# A minibinder for a YdhG-like domain-containing protein

A tyrosine in a loop, offering both an aromatic face and a hydroxyl group, marks the binding site on this YdhG-like domain-containing protein from Bacillota.

Target: MMKTEFKSVDQYIENCPPEQQAVLREVRKIIHDTIPEAQEKISYDMPTFELFGGNVIHFAANKAHLGIYPGAAAIVAFAEKLSVYKTTKGAIQIPYTEPLPKQLIEEITEFCAHEREEKYKNKKR

Starting binder, 67 residues: MDKLLKYFRKYPEIAAEQAELPEDEGIKFTMDEKKEVYATIDGKPAKPSEEARELLERVKAIVKENQ

Modelled complex:
Amino acid sequence: MMKTEFKSVDQYIENCPPEQQAVLREVRKIIHDTIPEAQEKISYDMPTFELFGGNVIHFAANKAHLGIYPGAAAIVAFAEKLSVYKTTKGAIQIPYTEPLPKQLIEEITEFCAHEREEKYKNKKR
Amino acid sequence: MDKLLKYFRKYPEIAAEQAELPEDEGIKFTMDEKKEVYATIDGKPAKPSEEARELLERVKAIVKENQ
């Protein structure tokens, strides 16, 4: 059992049960392809995409579901399209038994990247 | 944060909520040797904001449940 934070998203995925690895690689690819300029990192021991020195979106394996963590603003903005999933204030829960909603993940990722860019621009003012 | 790492791994949504706290406040959660969880700013015990306080109480509950 690792006693320290994962050092890469590859290491994180490789340390997950094999049956979860495919979906983790799939969501990683969807997000990466949507924001290819983002830096991939581990933050709070979770896979994280970063732009402009700040976090855009995280994802993580849970026992029964893939978690996507775009932040509260995205949950509010996409509430109607997210109505078929269980959500919390900042989390989307996608059961491993369900296919990933690729287009929705792309839209949410774009929203989060835009929010991060706007926050960065306003900080510089 | 090594002391809280195993709890954030088990409850990633809590880790994600902590990551979304206002960075300009510099609030971090830590745990002492008696498993008491508290907020710090610049390494010193601090009074968290209302939003951070609610999250802190959830982290305390998770630690207690996993004793």

That tyrosine is Y44. The binder's second helix lies against it and the target's strand residues M46, A60 and Y69. All structures and outcomes here come from computer prediction, not measurement.

Replacements are always in the binder, and the partners they touch belong to the target. Each variant is built on and compared with the running best, initially the starting binder.

## 1. Y7Q, A15L and P22D

Q: Y7 in helix 1 and P22 in helix 2 make no steady contact, while A15, also in helix 2, grazes target Y44 and M46. Do these replacements help or hurt?

A: They help predicted binding, giving a new running best. L15 packs against Y44 and M46, D22 rests on and hydrogen-bonds to Y44, and Q7 makes no steady contact. Binder L5 shifts from T4 and D45 to Y44, and binder E20 reaches G71 and the A72 backbone. Fuller coverage of Y44 probably contributes, though no replacement is isolated.

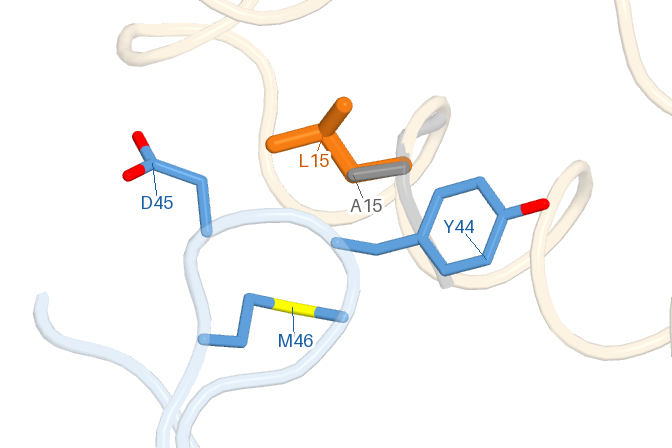
A15L beside target Y44, D45 and M46, with the old side chain gray, the new one orange and target residues blue. In every panel, a dashed line is a polar contact in that particular model; the text follows the consensus of the predictions, so the two can differ.

## 2. P12A and E23K

Q: In helix 2, P12 sits against target A60, N62 and Y69, and E23 forms a salt bridge with R116. If only improvements are worth making, does this pair qualify?

A: It doesn't; predicted binding drops sharply, with no reliable placement on the target. Losing proline's ring or facing R116 with a positive charge could be responsible.

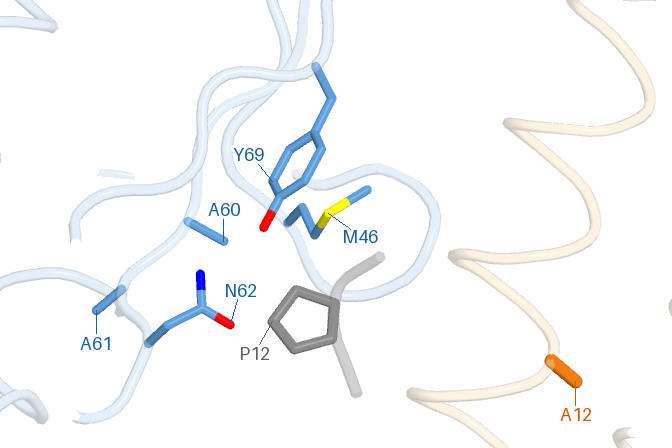
P12A, overlaid on the earlier pose, with target A60, N62 and Y69.

## 3. Q18E

Q: Q18, in helix 2, leans on target Y44. What is the impact of Q18E on binding strength?

A: Predicted strength decreases, and the pose becomes uncertain. Glutamate keeps glutamine's shape, so its charge probably suits the aromatic ring poorly.

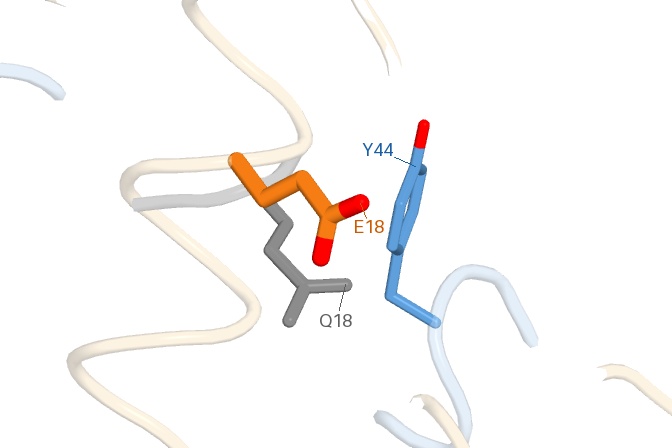
Q18E beside target Y44.

## 4. D22L

Q: D22 touches and hydrogen-bonds to target Y44. Were the binder to carry D22L, how would it fare?

A: Likely far worse than the running best, with no dependable pose. Leucine is bulkier and cannot supply that hydrogen bond, which may explain the loss.

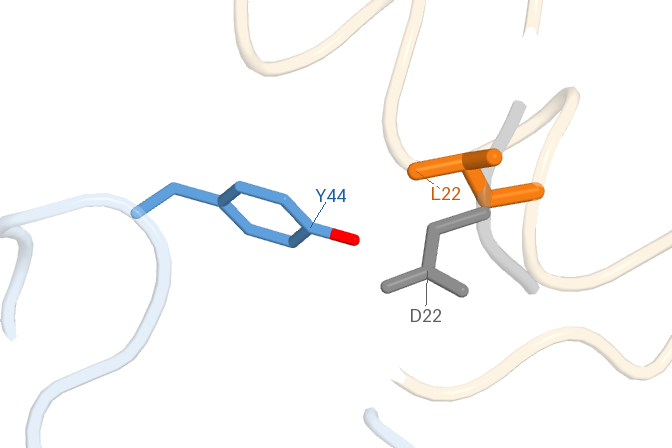
D22L beside target Y44.

## 5. E13Q and E23S

Q: E13, in helix 2, hydrogen-bonds to target T88 and packs against T88 and A91; E23 pairs with R116. After these replacements, does binding go down?

A: Yes, predicted binding falls steeply, and the pose is unresolved. Two negative charges disappear together, so neither can be singled out.

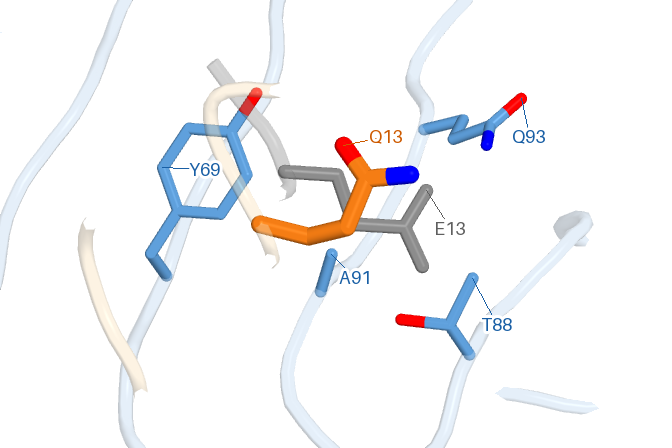
E13Q among target Y69, T88, A91 and Q93.

## 6. K6N

Q: K6, in helix 1, rests against target T4. Does K6N help or hurt?

A: It hurts predicted binding. N6 only brushes T4, and binder L15 loses contact with M46. Asparagine may be too short, and it also favors helices less than lysine does.

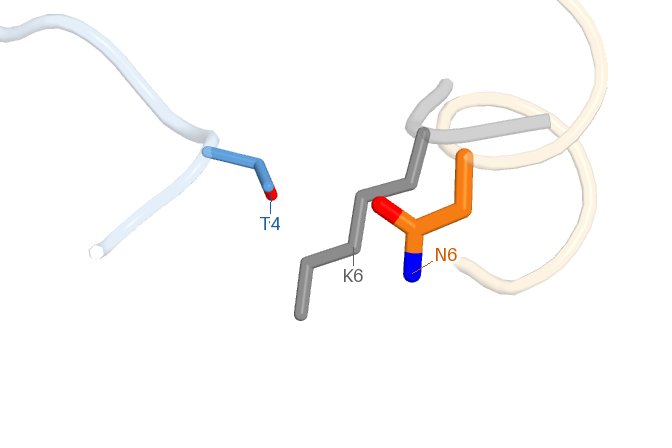
K6N beside target T4.

## 7. R9H

Q: R9, in a binder loop, touches target M2 and F6, hydrogen-bonds to the K3 and T4 backbone, and forms a salt bridge with D45. Does R9H qualify as an improvement?

A: It doesn't; predicted binding goes down. H9 touches T4 and hydrogen-bonds to D45, while binder P12 loses N62 and binder L15 loses M46. Histidine probably lacks the reach and steady charge to replace arginine.

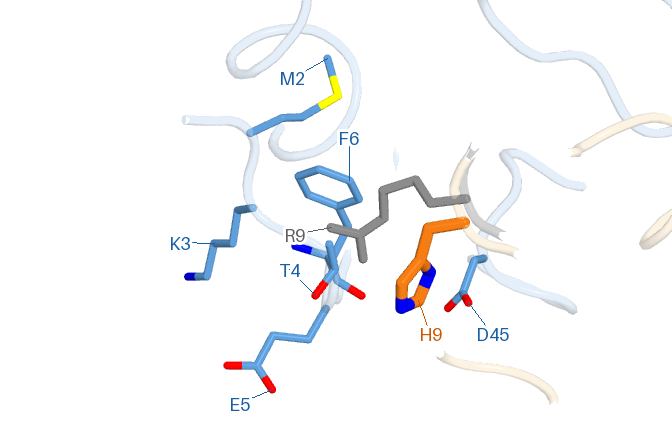
R9H with target M2 through F6 and D45.

## 8. K6Q

Q: K6 lies against target T4. How does K6Q affect binding strength?

A: Predicted strength is essentially unaffected, so the running best keeps K6. Q6 still packs against T4. Set beside asparagine, this suggests that length or helix preference matters more here than charge.

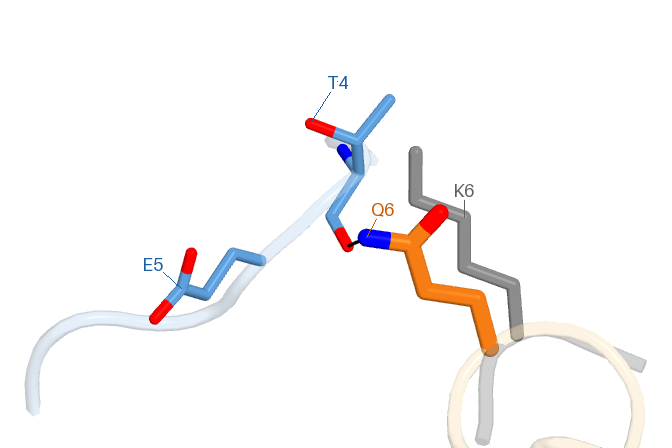
K6Q beside target T4 and E5.

## 9. P12M and Q18W

Q: P12 nestles against target A60, N62 and Y69, and Q18 against Y44. How would the binder fare with both replacements?

A: Likely far worse than the running best, without a trustworthy pose. Both side chains grow, and either might crowd the interface.

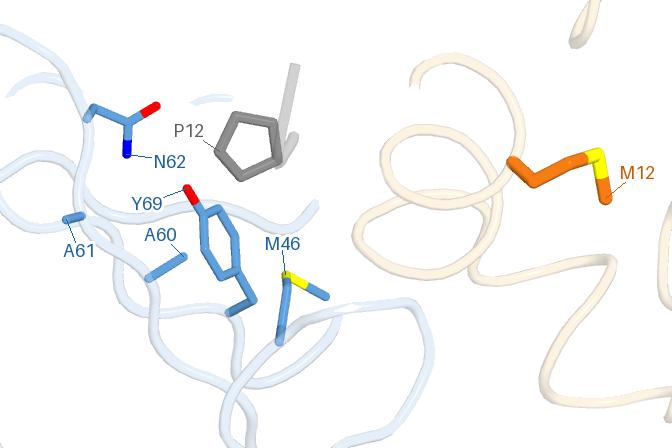
P12M, overlaid on the earlier pose, with target A60, N62 and Y69.

## 10. E13K

Q: E13 contacts target A91 and hydrogen-bonds to T88. Does binding go down with E13K?

A: Yes, predicted binding drops greatly, and no clear pose emerges. Lysine cannot accept a hydrogen bond as glutamate does, and nearby target K89 may repel it.

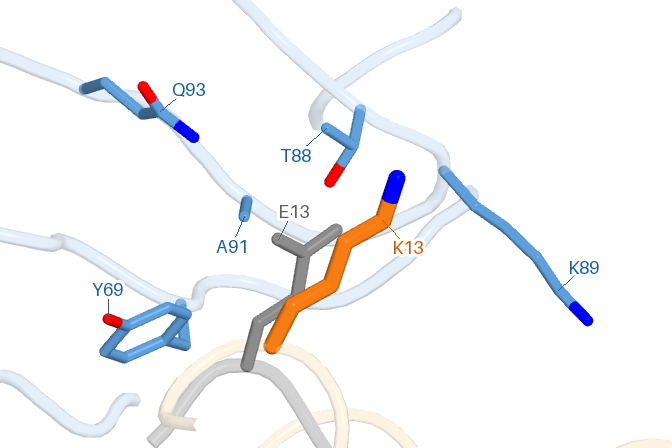
E13K, overlaid on the earlier pose, with target T88, K89 and A91.

## 11. E13D and K28E

Q: E13 reaches target T88 and A91, while K28, in strand 1, just skims Y44. Do these replacements help or hurt?

A: They hurt predicted binding and leave the pose in doubt. Aspartate keeps the charge but may fall short of T88; the reversed charge at 28 could also matter.

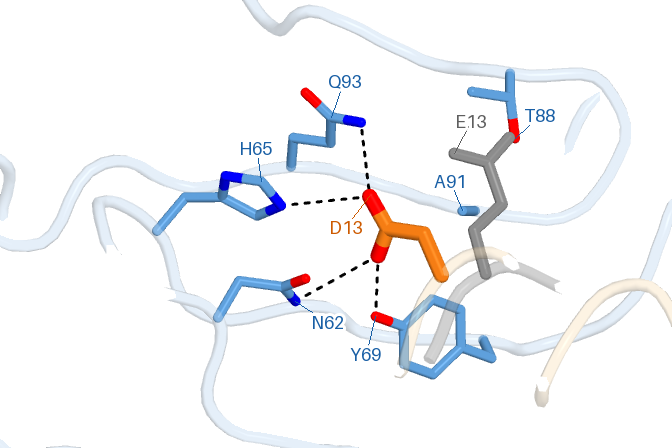
E13D among target Y69, T88, A91 and Q93.

## 12. P12D, A19E and D22N

Q: P12 meets target A60, N62 and Y69. Further along helix 2, A19 and D22 both touch Y44, D22 with a hydrogen bond. Does this trio earn a place?

A: It doesn't; predicted binding goes far down, with no convincing pose. Putting charges at two nonpolar contacts is plausibly costly, but D22N may share the blame.

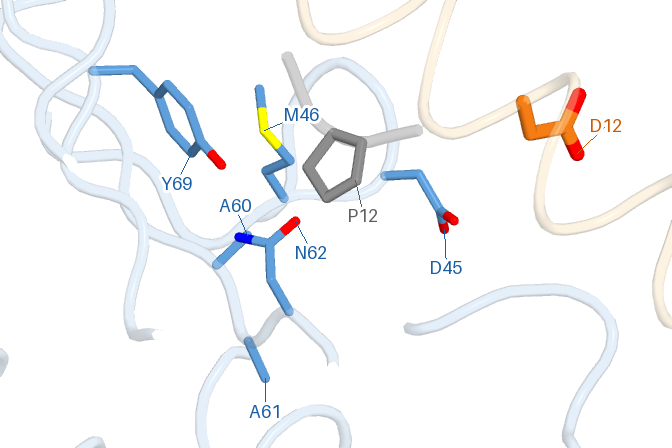
P12D, overlaid on the earlier pose, with target A60, N62 and Y69.

## 13. L5M, R9W and L15M

Q: L5, in helix 1, touches target Y44, L15 touches Y44 and M46, and R9 links D45 to the target's N-terminal stretch. What do these replacements do to binding strength?

A: Predicted strength decreases, and placement is uncertain. Tryptophan cannot form the D45 salt bridge, although the methionines may also contribute.

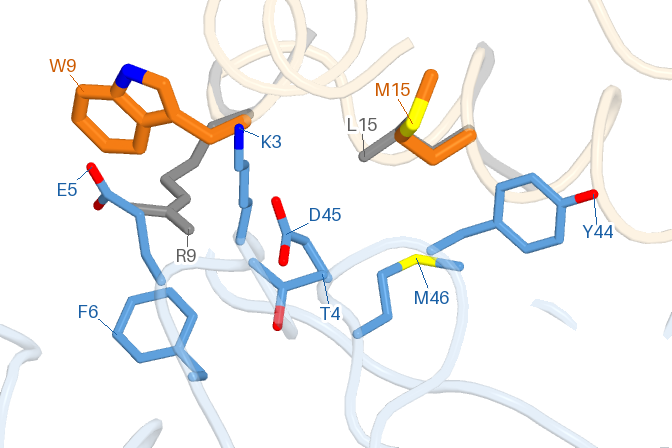
R9W and L15M with target F6, Y44, D45 and M46.

## 14. R9A and K28R

Q: R9 pairs with target D45 and binds the K3 and T4 backbone; K28 hardly reaches Y44. How would this variant fare?

A: Likely worse than the running best, with no settled pose. Stripping R9's contacts seems a likelier cause than the conservative K28R, though the two are not separated.

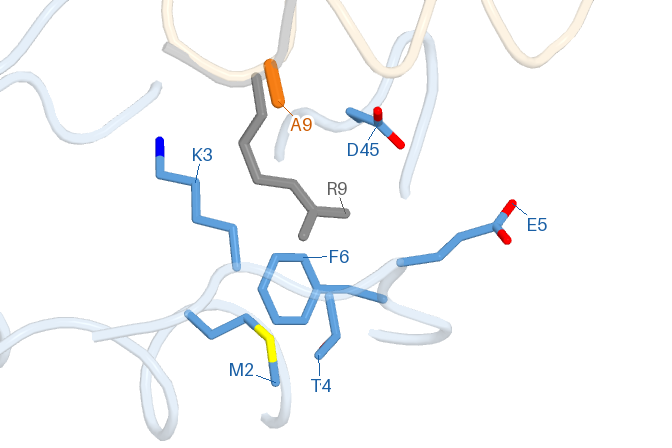
R9A with target M2 through F6 and D45.

## 15. D22S

Q: D22 lies against target Y44 and hydrogen-bonds to it. Does D22S lower binding?

A: Yes, predicted binding goes down, and the pose is unreliable. Serine can hydrogen-bond but is shorter and neutral, so polarity alone seems insufficient.

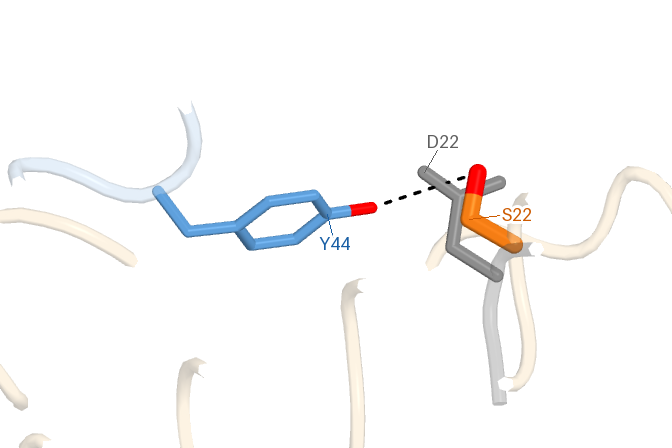
D22S beside target Y44.

## 16. E23Q and D24N

Q: In helix 2, E23 and D24 form salt bridges with target R116 and K119, respectively. Do these replacements help or hurt?

A: They help predicted binding, and both enter the running best. Q23 packs against G54 and N55 and hydrogen-bonds to the N55 backbone, while N24 holds K119 through a hydrogen bond. These neutral contacts apparently outweigh the salt bridges, though the credit cannot be divided.

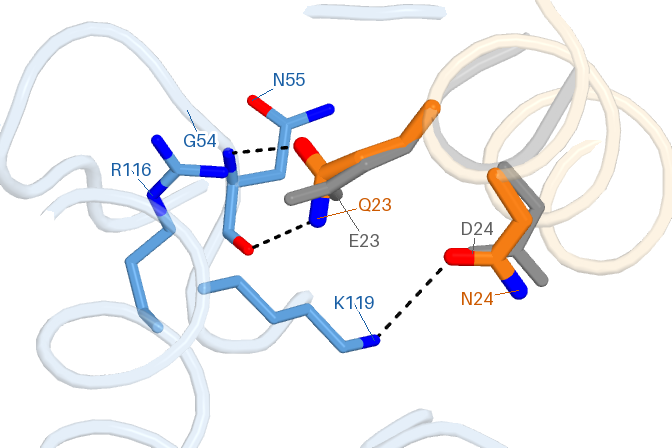
E23Q and D24N with target G54, N55, R116 and K119.

## 17. Q18M

Q: Q18 packs against target Y44. Does Q18M qualify as an improvement?

A: It qualifies; predicted binding goes up, and M18 joins the running best. Its partner is still Y44. A flexible, nonpolar side chain probably suits the ring better than glutamine or glutamate, without tryptophan's bulk.

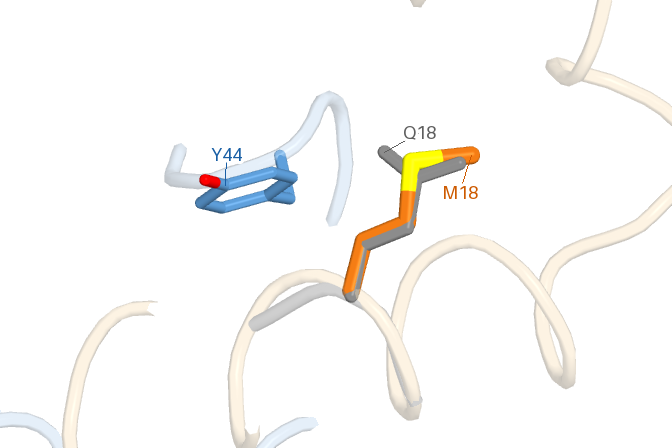
Q18M beside target Y44.

## 18. Q23F

Q: Q23 touches target G54 and N55 and hydrogen-bonds to the N55 backbone. What is the impact of Q23F?

A: Predicted binding strength decreases greatly. F23 packs against G54, R116 and K119, and its backbone hydrogen-bonds to K119, but N55 is lost. An aromatic ring seems a poor substitute for an amide in these polar surroundings.

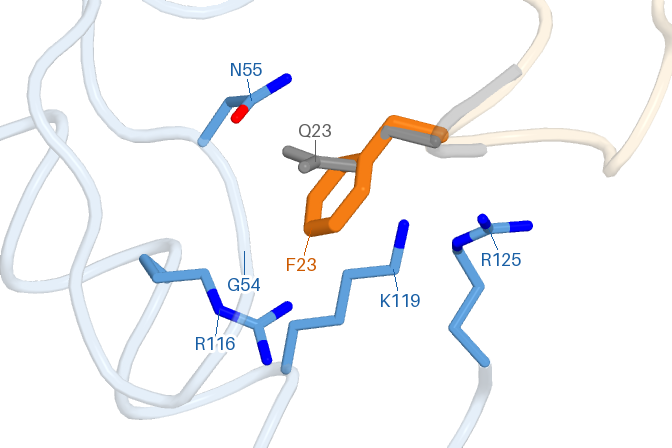
Q23F among target G54, N55, R116 and K119.

## 19. R9Q and E13D

Q: R9 now touches target F6 and pairs with D45; E13 contacts A91 and hydrogen-bonds to T88. How would the binder fare with both replacements?

A: Likely worse than the running best. Q9 touches and hydrogen-bonds to D45, and D13 hydrogen-bonds to Y69 and Q93 instead. These bonds apparently do not repay the lost salt bridge and T88 contact, though either replacement could dominate.

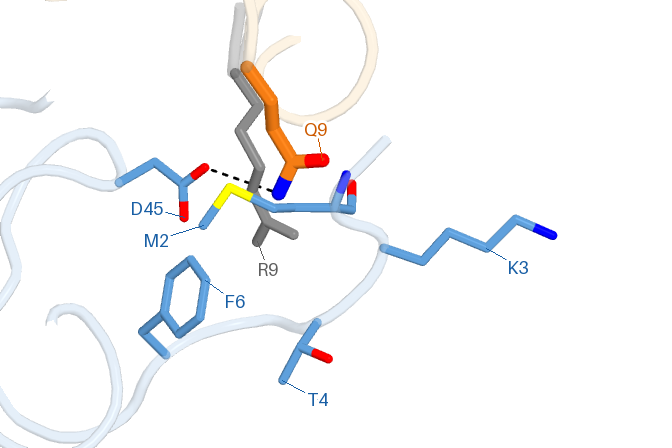
R9Q with target T4, F6 and D45.

## What this target wants

The overall best is variant 17, carrying Y7Q, A15L, Q18M, P22D, E23Q and D24N. It is predicted to bind far better than the starting binder, with a confidently modelled interface.

Final binder: MDKLLKQFRKYPEILAEMAELDQNEGIKFTMDEKKEVYATIDGKPAKPSEEARELLERVKAIVKENQ

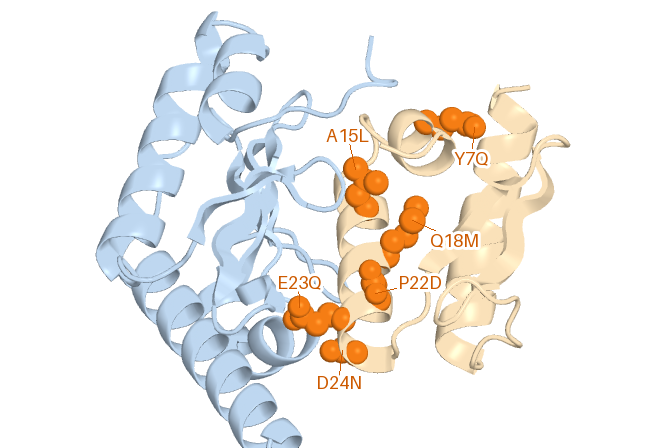
The final complex, target pale blue and binder pale orange, with side chains that differ from the start as orange spheres.

The predictions favor surrounding target Y44 with nonpolar binder residues L5, M18 and A19, plus a hydrogen bond from D22. Binder L15 covers M46, and compact P12 fits against A60, N62 and Y69, although P12 is only ever replaced alongside other residues.

Around this core, they favor arginine at 9 for target D45, glutamate at 13 for T88, and the amide pair Q23 and N24 for N55 and K119. Position 6 accepts lysine or glutamine.

They disfavor giving up arginine at 9 or proline at 12, and placing asparagine at 6, a positive or shorter side chain at 13, negative charge at 18, leucine or serine at 22, or phenylalanine at 23.